# Nanobody mutations against a Pseudoclavibacter helix-turn-helix transcriptional regulator

Target, a helix-turn-helix transcriptional regulator from unclassified Pseudoclavibacter: MGRPLKTMGMLGGRVATLREQRGLTQHQLAAKAHVSRSWLAQLELGKPAANVRLVMAVLDALDAHLEVNDD

Starting nanobody binder (numbered sequentially, not by an antibody scheme): QVQLVESGGGLVQAGGSLRLSCAASGATEDISAVTWFRQAPGKEREFVAAVDFLDGFLTYLPSVKGRFTISRDNAKNTVYLQMSSLKPEDTAVYYCGGRSRYYYSTDDGYRYWGQGTQVTVSS

Predicted starting complex, target first:
């Protein structure tokens, strides 16, 4: 069970860290997820609004996913 | 505007321990995460461990998980890498990198880098 991601700042930081753990540049991840590098950079900084479909595409490119837990 | 300085490297026998320090100075509020990387001669830089300053989340390279512990002393603006059960394959120059909370990197998201500290593990 992963740590809860309660804010866009947490999500953005997690994306940045997973990307670096996998040895990817922002350009490479953005290309794999079909988003612009600028959009990905803003996501990684935790900007307050992000298209959820694009967030899911980024996580999928990292071989990661979201879980919903109610506990 | 931010300076990172690594220290604590050295020569140690296999099975031994070292604690590396990454001391930050300057406008340290700009840093949102610190990551330890390592690079052995002839190899690419490798992610080792990271701490996210927002929520304290810790991430480790699988091969070091359980042997290395990253931690942060916010009062000293210092991030540590406690390395235990060291193996010859851990031999590398270890770098700390700082991710900015405000600035985009062109490629890797890290704006600040230390100079590196050598860790050598003899068999």
């Amino acid at each position: 069970m992963g740590r809860p991601l309660k804010t866009m700042g947490m999500l953005g930081g997690r994306v940045a860290t997973l990307r670096e753990q996998r040895g990817l540049t922002q350009h490479q991840l953005a290309a794999k997820a079909h988003v612009s590098r600028s959009w990905l950079a803003q996501l990684e900084l935790g900007k307050p609004a992000a298209n959820v479909r694009l967030v899911m595409a980024v996580l999928d490119a990292l071989d990661a996913h979201l879980e919903v837990n109610d506990d | 505007q931010v300076q990172l300085v690594e220290s604590g490297g050295g020569l140690v026998q296999a099975g031994g321990s070292l604690r590396l320090s990454c001391a930050a100075s300057g406008a340290t509020e700009d840093i949102s995460a610190v990551t330890w990387f390592r690079q052995a001669p002839g190899k690419e830089r490798e992610f080792v461990a990271a701490v996210d300053f927002l929520d304290g989340f810790l991430t480790y390279l699988p091969s070091v998980k359980g042997r290395f512990t990253i931690s942060r002393d916010n009062a000293k603006n210092t991030v540590y890498l406690q390395m235990s059960s060291l193996k010859p394959e851990d031999t590398a120059v270890y770098y700390c990198g700082g991710r900015s909370r405000y600035y985009y990197s062109t490629d890797d998201g890290y704006r600040y880098w230390g100079q590196g500290t050598q860790v050598t593990v003899s068999s």

All structures and effects on binding were computed rather than measured.

## CDR2 and position 109 of CDR3

In trial 1, the mutation F57L was predicted to be unfavorable for binding relative to the starting design, the first incumbent. Phe57 of CDR2 lay against target Arg3 and Arg14. Leucine touched the same residues, and binder Asp55 gained contact with Arg3. An aromatic face may suit these arginines better, since it can stack against their flat, charged ends.

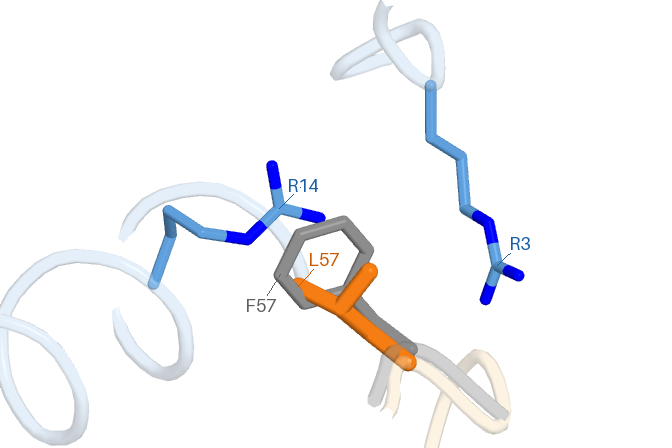
F57L is shown with the old side chain in gray, the new one in orange and target Arg3 and Arg14 in blue. The close-ups each come from a single predicted structure, whose polar contacts are dashed; some don't hold up in repeat predictions, and the text doesn't count them.

For G109F, in trial 2, the binding prediction was essentially no change. Gly109 of CDR3 only grazed target Arg19 and Gln26, whereas phenylalanine rested against Gln26. Binder Thr59 gained contact with target Gln21, but binder Asp107 lost its backbone hydrogen bond with Gln26, so gains and losses may have cancelled.

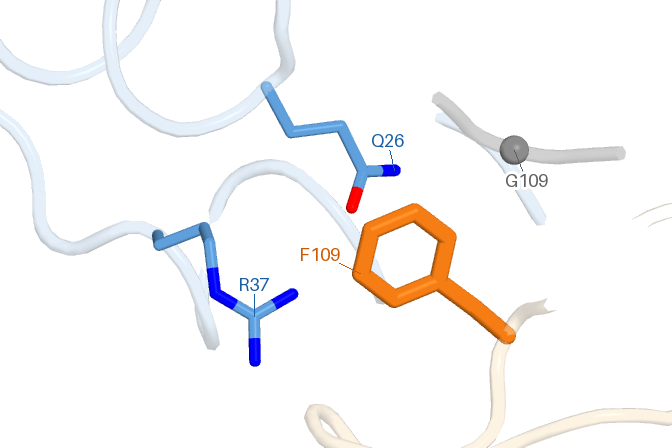
G109F is shown near target Gln26 and Arg37, with the old binder superposed on the new pose.

The L54S variant of trial 3 was predicted to bind about as well as the incumbent. Leu54 of CDR2 covered target Gly9 and Met10, while serine scarcely reached Met10. Binder Asp55 also lost contact with Met10, the Asp107 backbone bond to target Gln26 disappeared, and binder Thr59 met target Gln21. Leucine's hydrophobic contact apparently contributed little.

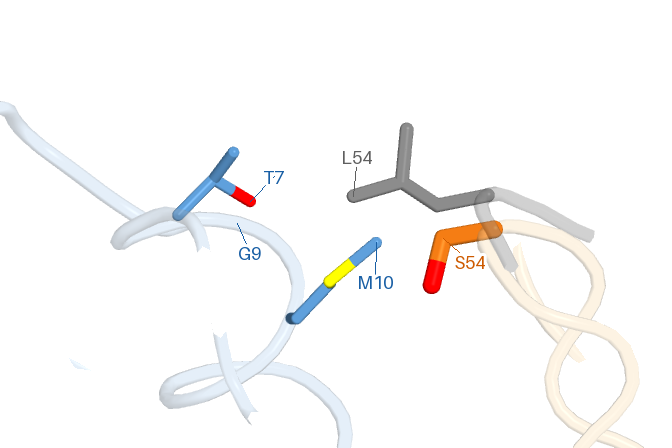
L54S is shown beside target Thr7, Gly9 and Met10.

In trial 4, D55E decreased predicted binding. Asp55 of CDR2 hydrogen-bonded through its backbone to target Arg3 and lay against Met10. The glutamate variant could not be placed reliably, leaving its contacts unknown. Because the charge was preserved, side-chain length seemed to matter here.

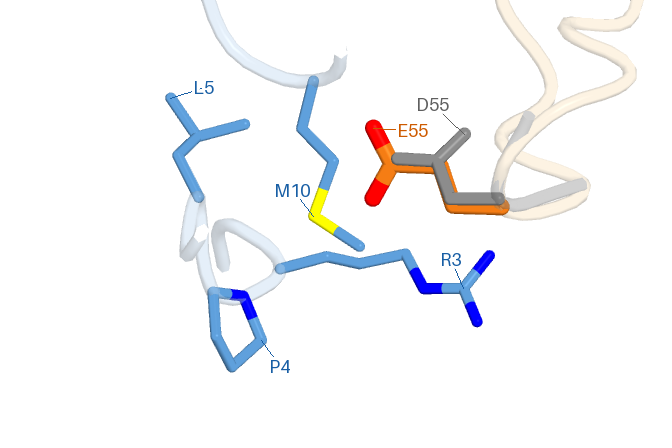
D55E is shown with target Arg3, Pro4, Leu5 and Met10.

## Binder positions 99, 55 and 54

With R99E, in trial 5, the binder's predicted grip was greatly loosened. Arg99 of CDR3 donated a hydrogen bond to the backbone of target Gly13 and rested on Ala16, both in a helix. The variant gave no dependable pose. Glutamate is shorter and oppositely charged, and its carboxylate cannot donate such a bond.

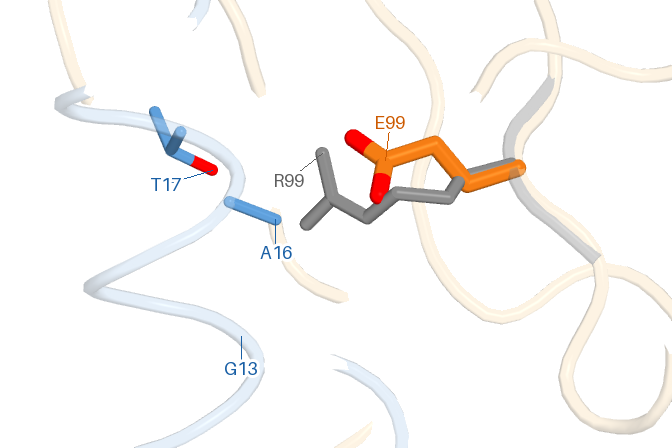
R99E is superposed on the earlier design's pose, beside target Gly13, Ala16 and Thr17.

The computed effect of D55F, in trial 6, was strongly unfavorable. No trustworthy model showed what became of Asp55's contacts with target Arg3 and Met10. Phenylalanine added bulk and removed a negative charge near the target's arginines, and either change could have been costly.

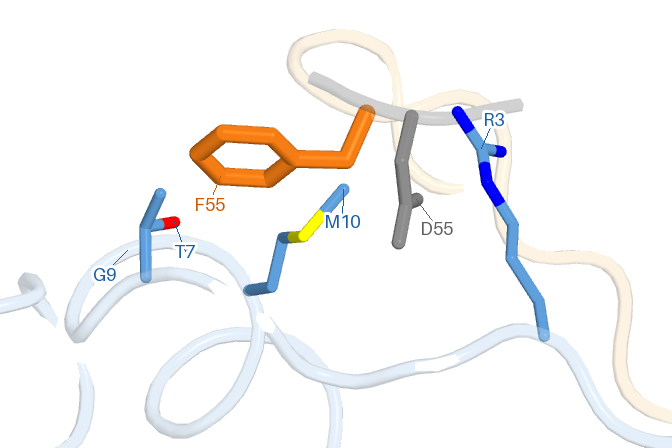
D55F is shown with target Arg3, Thr7, Gly9 and Met10.

For L54F, in trial 7, the prediction was no appreciable change in binding. Phenylalanine covered target Gly9 and Met10 as leucine had. Binder Asp52 gained a salt bridge with target Arg14 and a hydrogen bond to Thr17, and binder Thr59 touched Gln21, without evident benefit. Position 54 thus tolerated both a small polar residue and a large aromatic one.

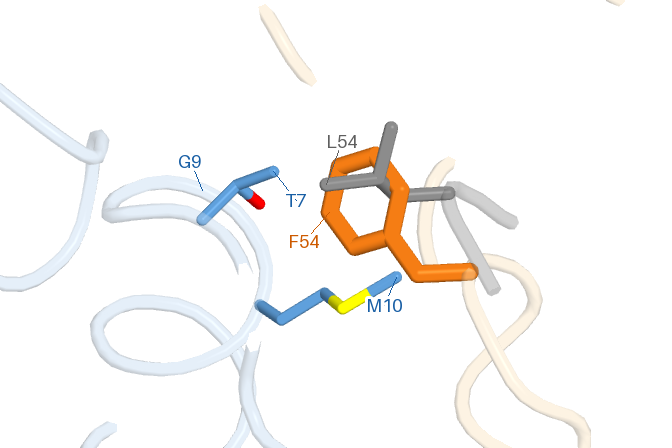
L54F is shown beside target Thr7, Gly9 and Met10.

The R99T variant of trial 8 was predicted to bind far less well. Its placement on the target was uncertain. Threonine can donate a hydrogen bond, but was probably too short to reach target Gly13 and Ala16 as arginine had.

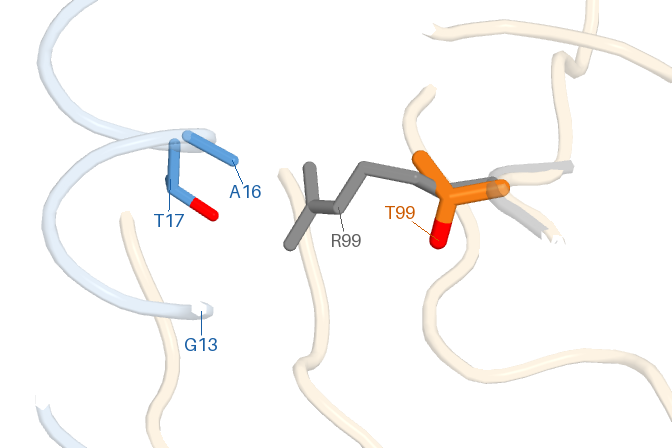
R99T is overlaid on the earlier design's pose, with target Gly13, Ala16 and Thr17.

In trial 9, R99V produced a large decrease in predicted binding, again without a reliable pose. Valine offered a nonpolar surface, but neither arginine's reach nor a donor for the backbone of target Gly13. With three different replacements faring alike, charge reversal alone could not account for the sensitivity of this position.

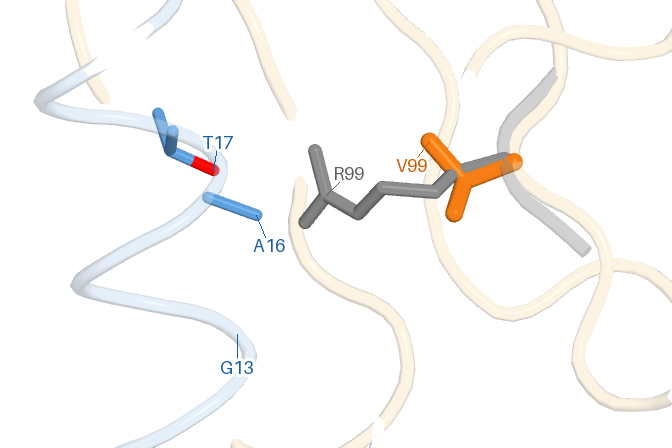
R99V is shown in the earlier design's pose, near target Gly13, Ala16 and Thr17.

## CDR3 and CDR2 along the target's helices

With Y104S, in trial 10, the modelled grip tightened, and this variant became the incumbent. Tyr104 of CDR3 had leaned on target Ala41, Gln42 and Leu45. Ser104 gave up those contacts and formed a hydrogen bond through its backbone to target Arg37. Since that bond did not use the serine hydroxyl, the benefit may have come from removing the ring and letting the loop settle differently.

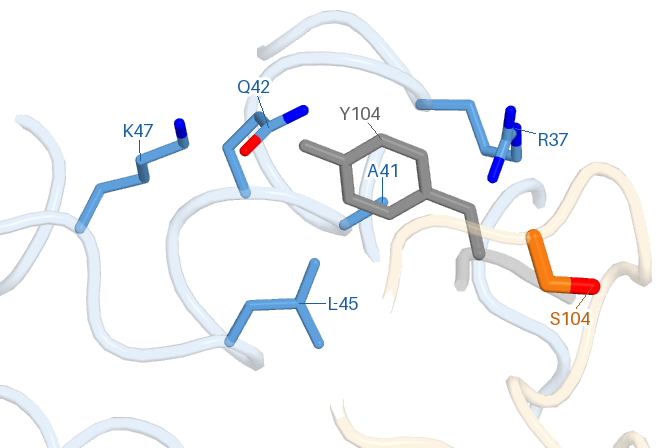
Y104S is shown with target Arg37, Ala41, Gln42, Leu45 and Lys47.

In trial 11, T59N, made on the Y104S incumbent, was predicted to be unfavorable for binding. Thr59 of CDR2 sat against target Thr17. Asparagine kept that contact and added a hydrogen bond to Gln21, so the contacts did not explain the loss.

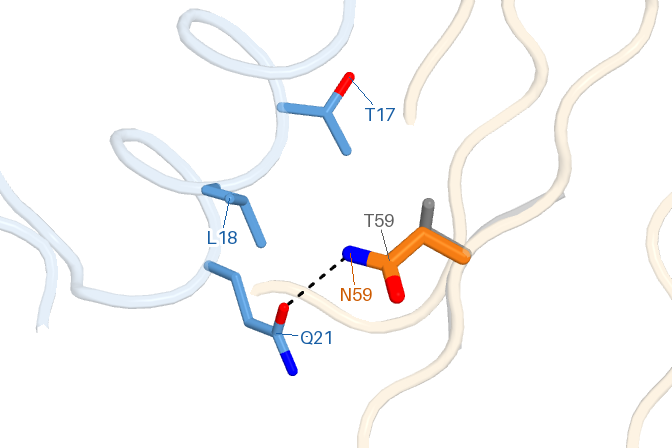
T59N is shown beside target Thr17, Leu18 and Gln21.

For D55K, in trial 12, the binding prediction was a large loss. In this incumbent, Asp55 formed a salt bridge with target Arg14 in addition to its contacts with Arg3 and Met10. The lysine variant had no credible pose, and its positive charge would probably have been repelled by both arginines. Together with glutamate and phenylalanine, this suggested a need for both short length and negative charge.

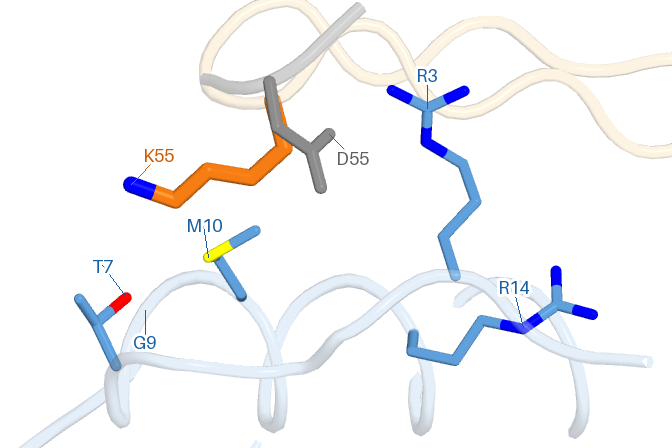
D55K is shown with target Arg3, Thr7, Gly9, Met10 and Arg14.

The R99Y variant of trial 13 was expected to bind much more weakly. Besides contacting target Gly13 and Ala16, Arg99 now hydrogen-bonded to Thr17 and formed a salt bridge with Glu20. The tyrosine variant could not be positioned with confidence. Tyrosine is large and can donate a hydrogen bond, but lacks the flexibility and positive charge that presumably let arginine serve all these partners.

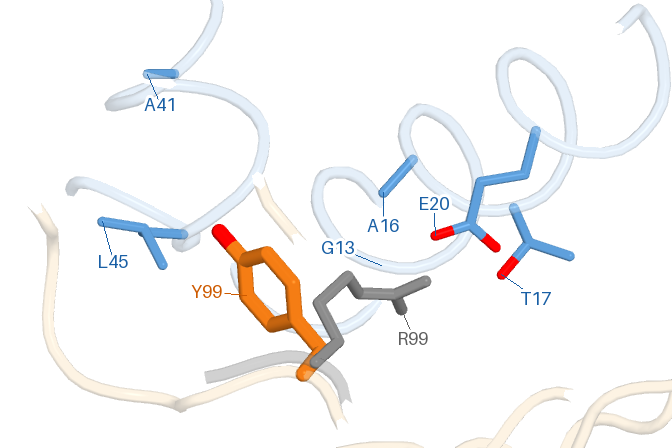
R99Y is superposed on the earlier design's pose, with target Gly13, Ala16, Thr17, Glu20, Ala41 and Leu45.

## CDR3 near target Leu45 and Glu20

In trial 14, S100W left predicted binding about the same. Serine and tryptophan at this CDR3 position both merely brushed target Leu45, so the large ring found little to cover. Binder Asp55 gained a salt bridge with target Arg3, while binder Arg99 lost its hydrogen bond to the Gly13 backbone.

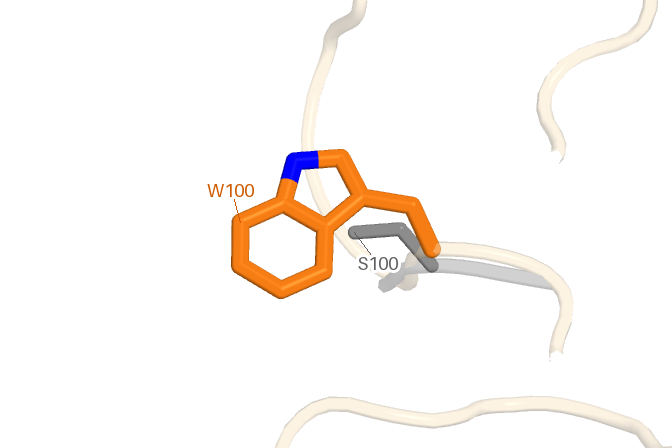
S100W is shown with no target residue close enough to be drawn.

With Y110L, in trial 15, the predicted grip tightened greatly, and the mutation joined Y104S in the new incumbent. Tyr110 of CDR3 both touched and hydrogen-bonded to target Glu20, whereas leucine kept only the packing contact. Elsewhere, binder Asp55 and Asp107 gained salt bridges with target Arg3 and Arg37, respectively, and binder Tyr103 met Ser38. The backbone bond from binder Tyr60 to target Gln21 was lost. The smaller side chain may have allowed a better fit across the interface, outweighing the lost hydrogen bonds.

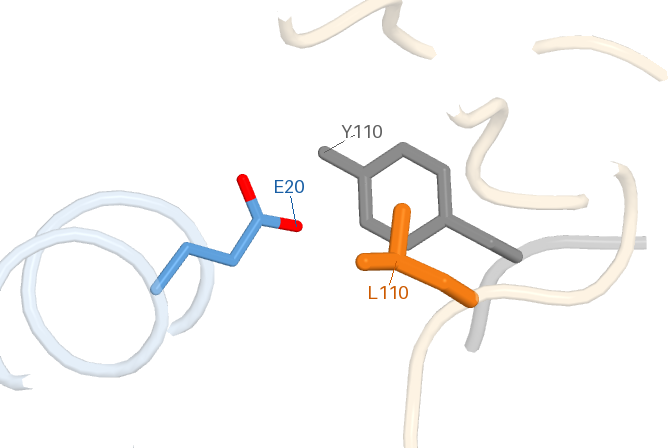
Y110L is shown beside target Glu20.

In trial 16, Y102F was predicted to be neutral for binding and was not retained. Both rings at this CDR3 position made only marginal contact with target Leu45, suggesting that the tyrosine hydroxyl contributed little.

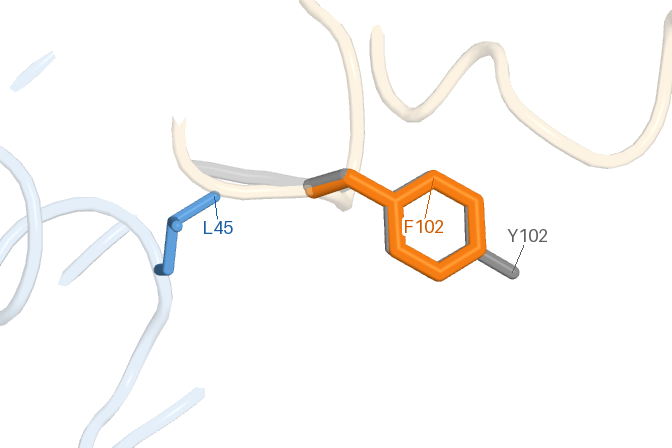
Y102F is shown near target Leu45.

## What the target wants from a binder

The best design carried Y104S and Y110L. It was predicted to bind far better than the starting nanobody, with a confidently modelled interface.

Final sequence: QVQLVESGGGLVQAGGSLRLSCAASGATEDISAVTWFRQAPGKEREFVAAVDFLDGFLTYLPSVKGRFTISRDNAKNTVYLQMSSLKPEDTAVYYCGGRSRYYSSTDDGLRYWGQGTQVTVSS

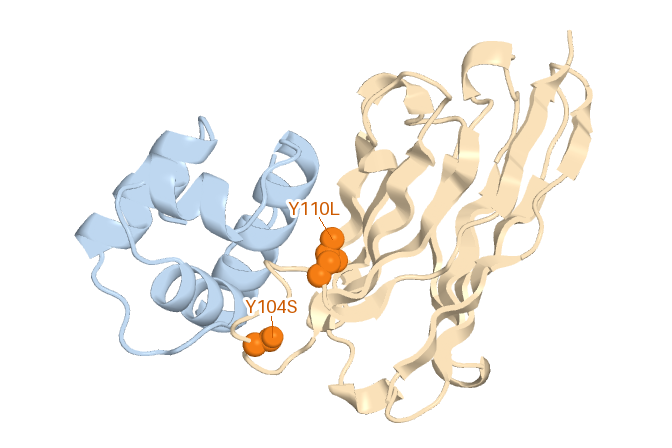
The final complex is shown with the target in pale blue, the binder in pale orange and the mutated side chains, Ser104 and Leu110, as orange spheres.

The predictions favored two charged anchors on the binder. Position 99 needed the long, positive side chain of arginine, which in the final model engaged target Ala16, Thr17 and Glu20. Position 55 needed a short acid, aspartate, beside target Arg3 and Met10. Every replacement tried at either position lowered predicted binding, even the conservative D55E. In CDR2, the predictions also preferred aromatic Phe57 to leucine against target Arg3 and Arg14, and Thr59 to asparagine against Thr17.

In CDR3, they favored smaller residues over tyrosine at two positions: serine at 104, near target Arg37, and leucine at 110, against Glu20. In the final model, binder Tyr103 covered target Ser38, Ala41 and Gln42, binder Asp107 paired with Arg37, and binder Asp108 hydrogen-bonded to Gln26 and His27, although none of the three was tested by mutation.

Binder positions 54, 100, 102 and 109 tolerated the changes tried but offered no predicted gain. Overall, the predictions argued against disturbing the charged anchors, adding aromatic bulk merely to enlarge the interface, or assuming that an extra hydrogen bond improves a design.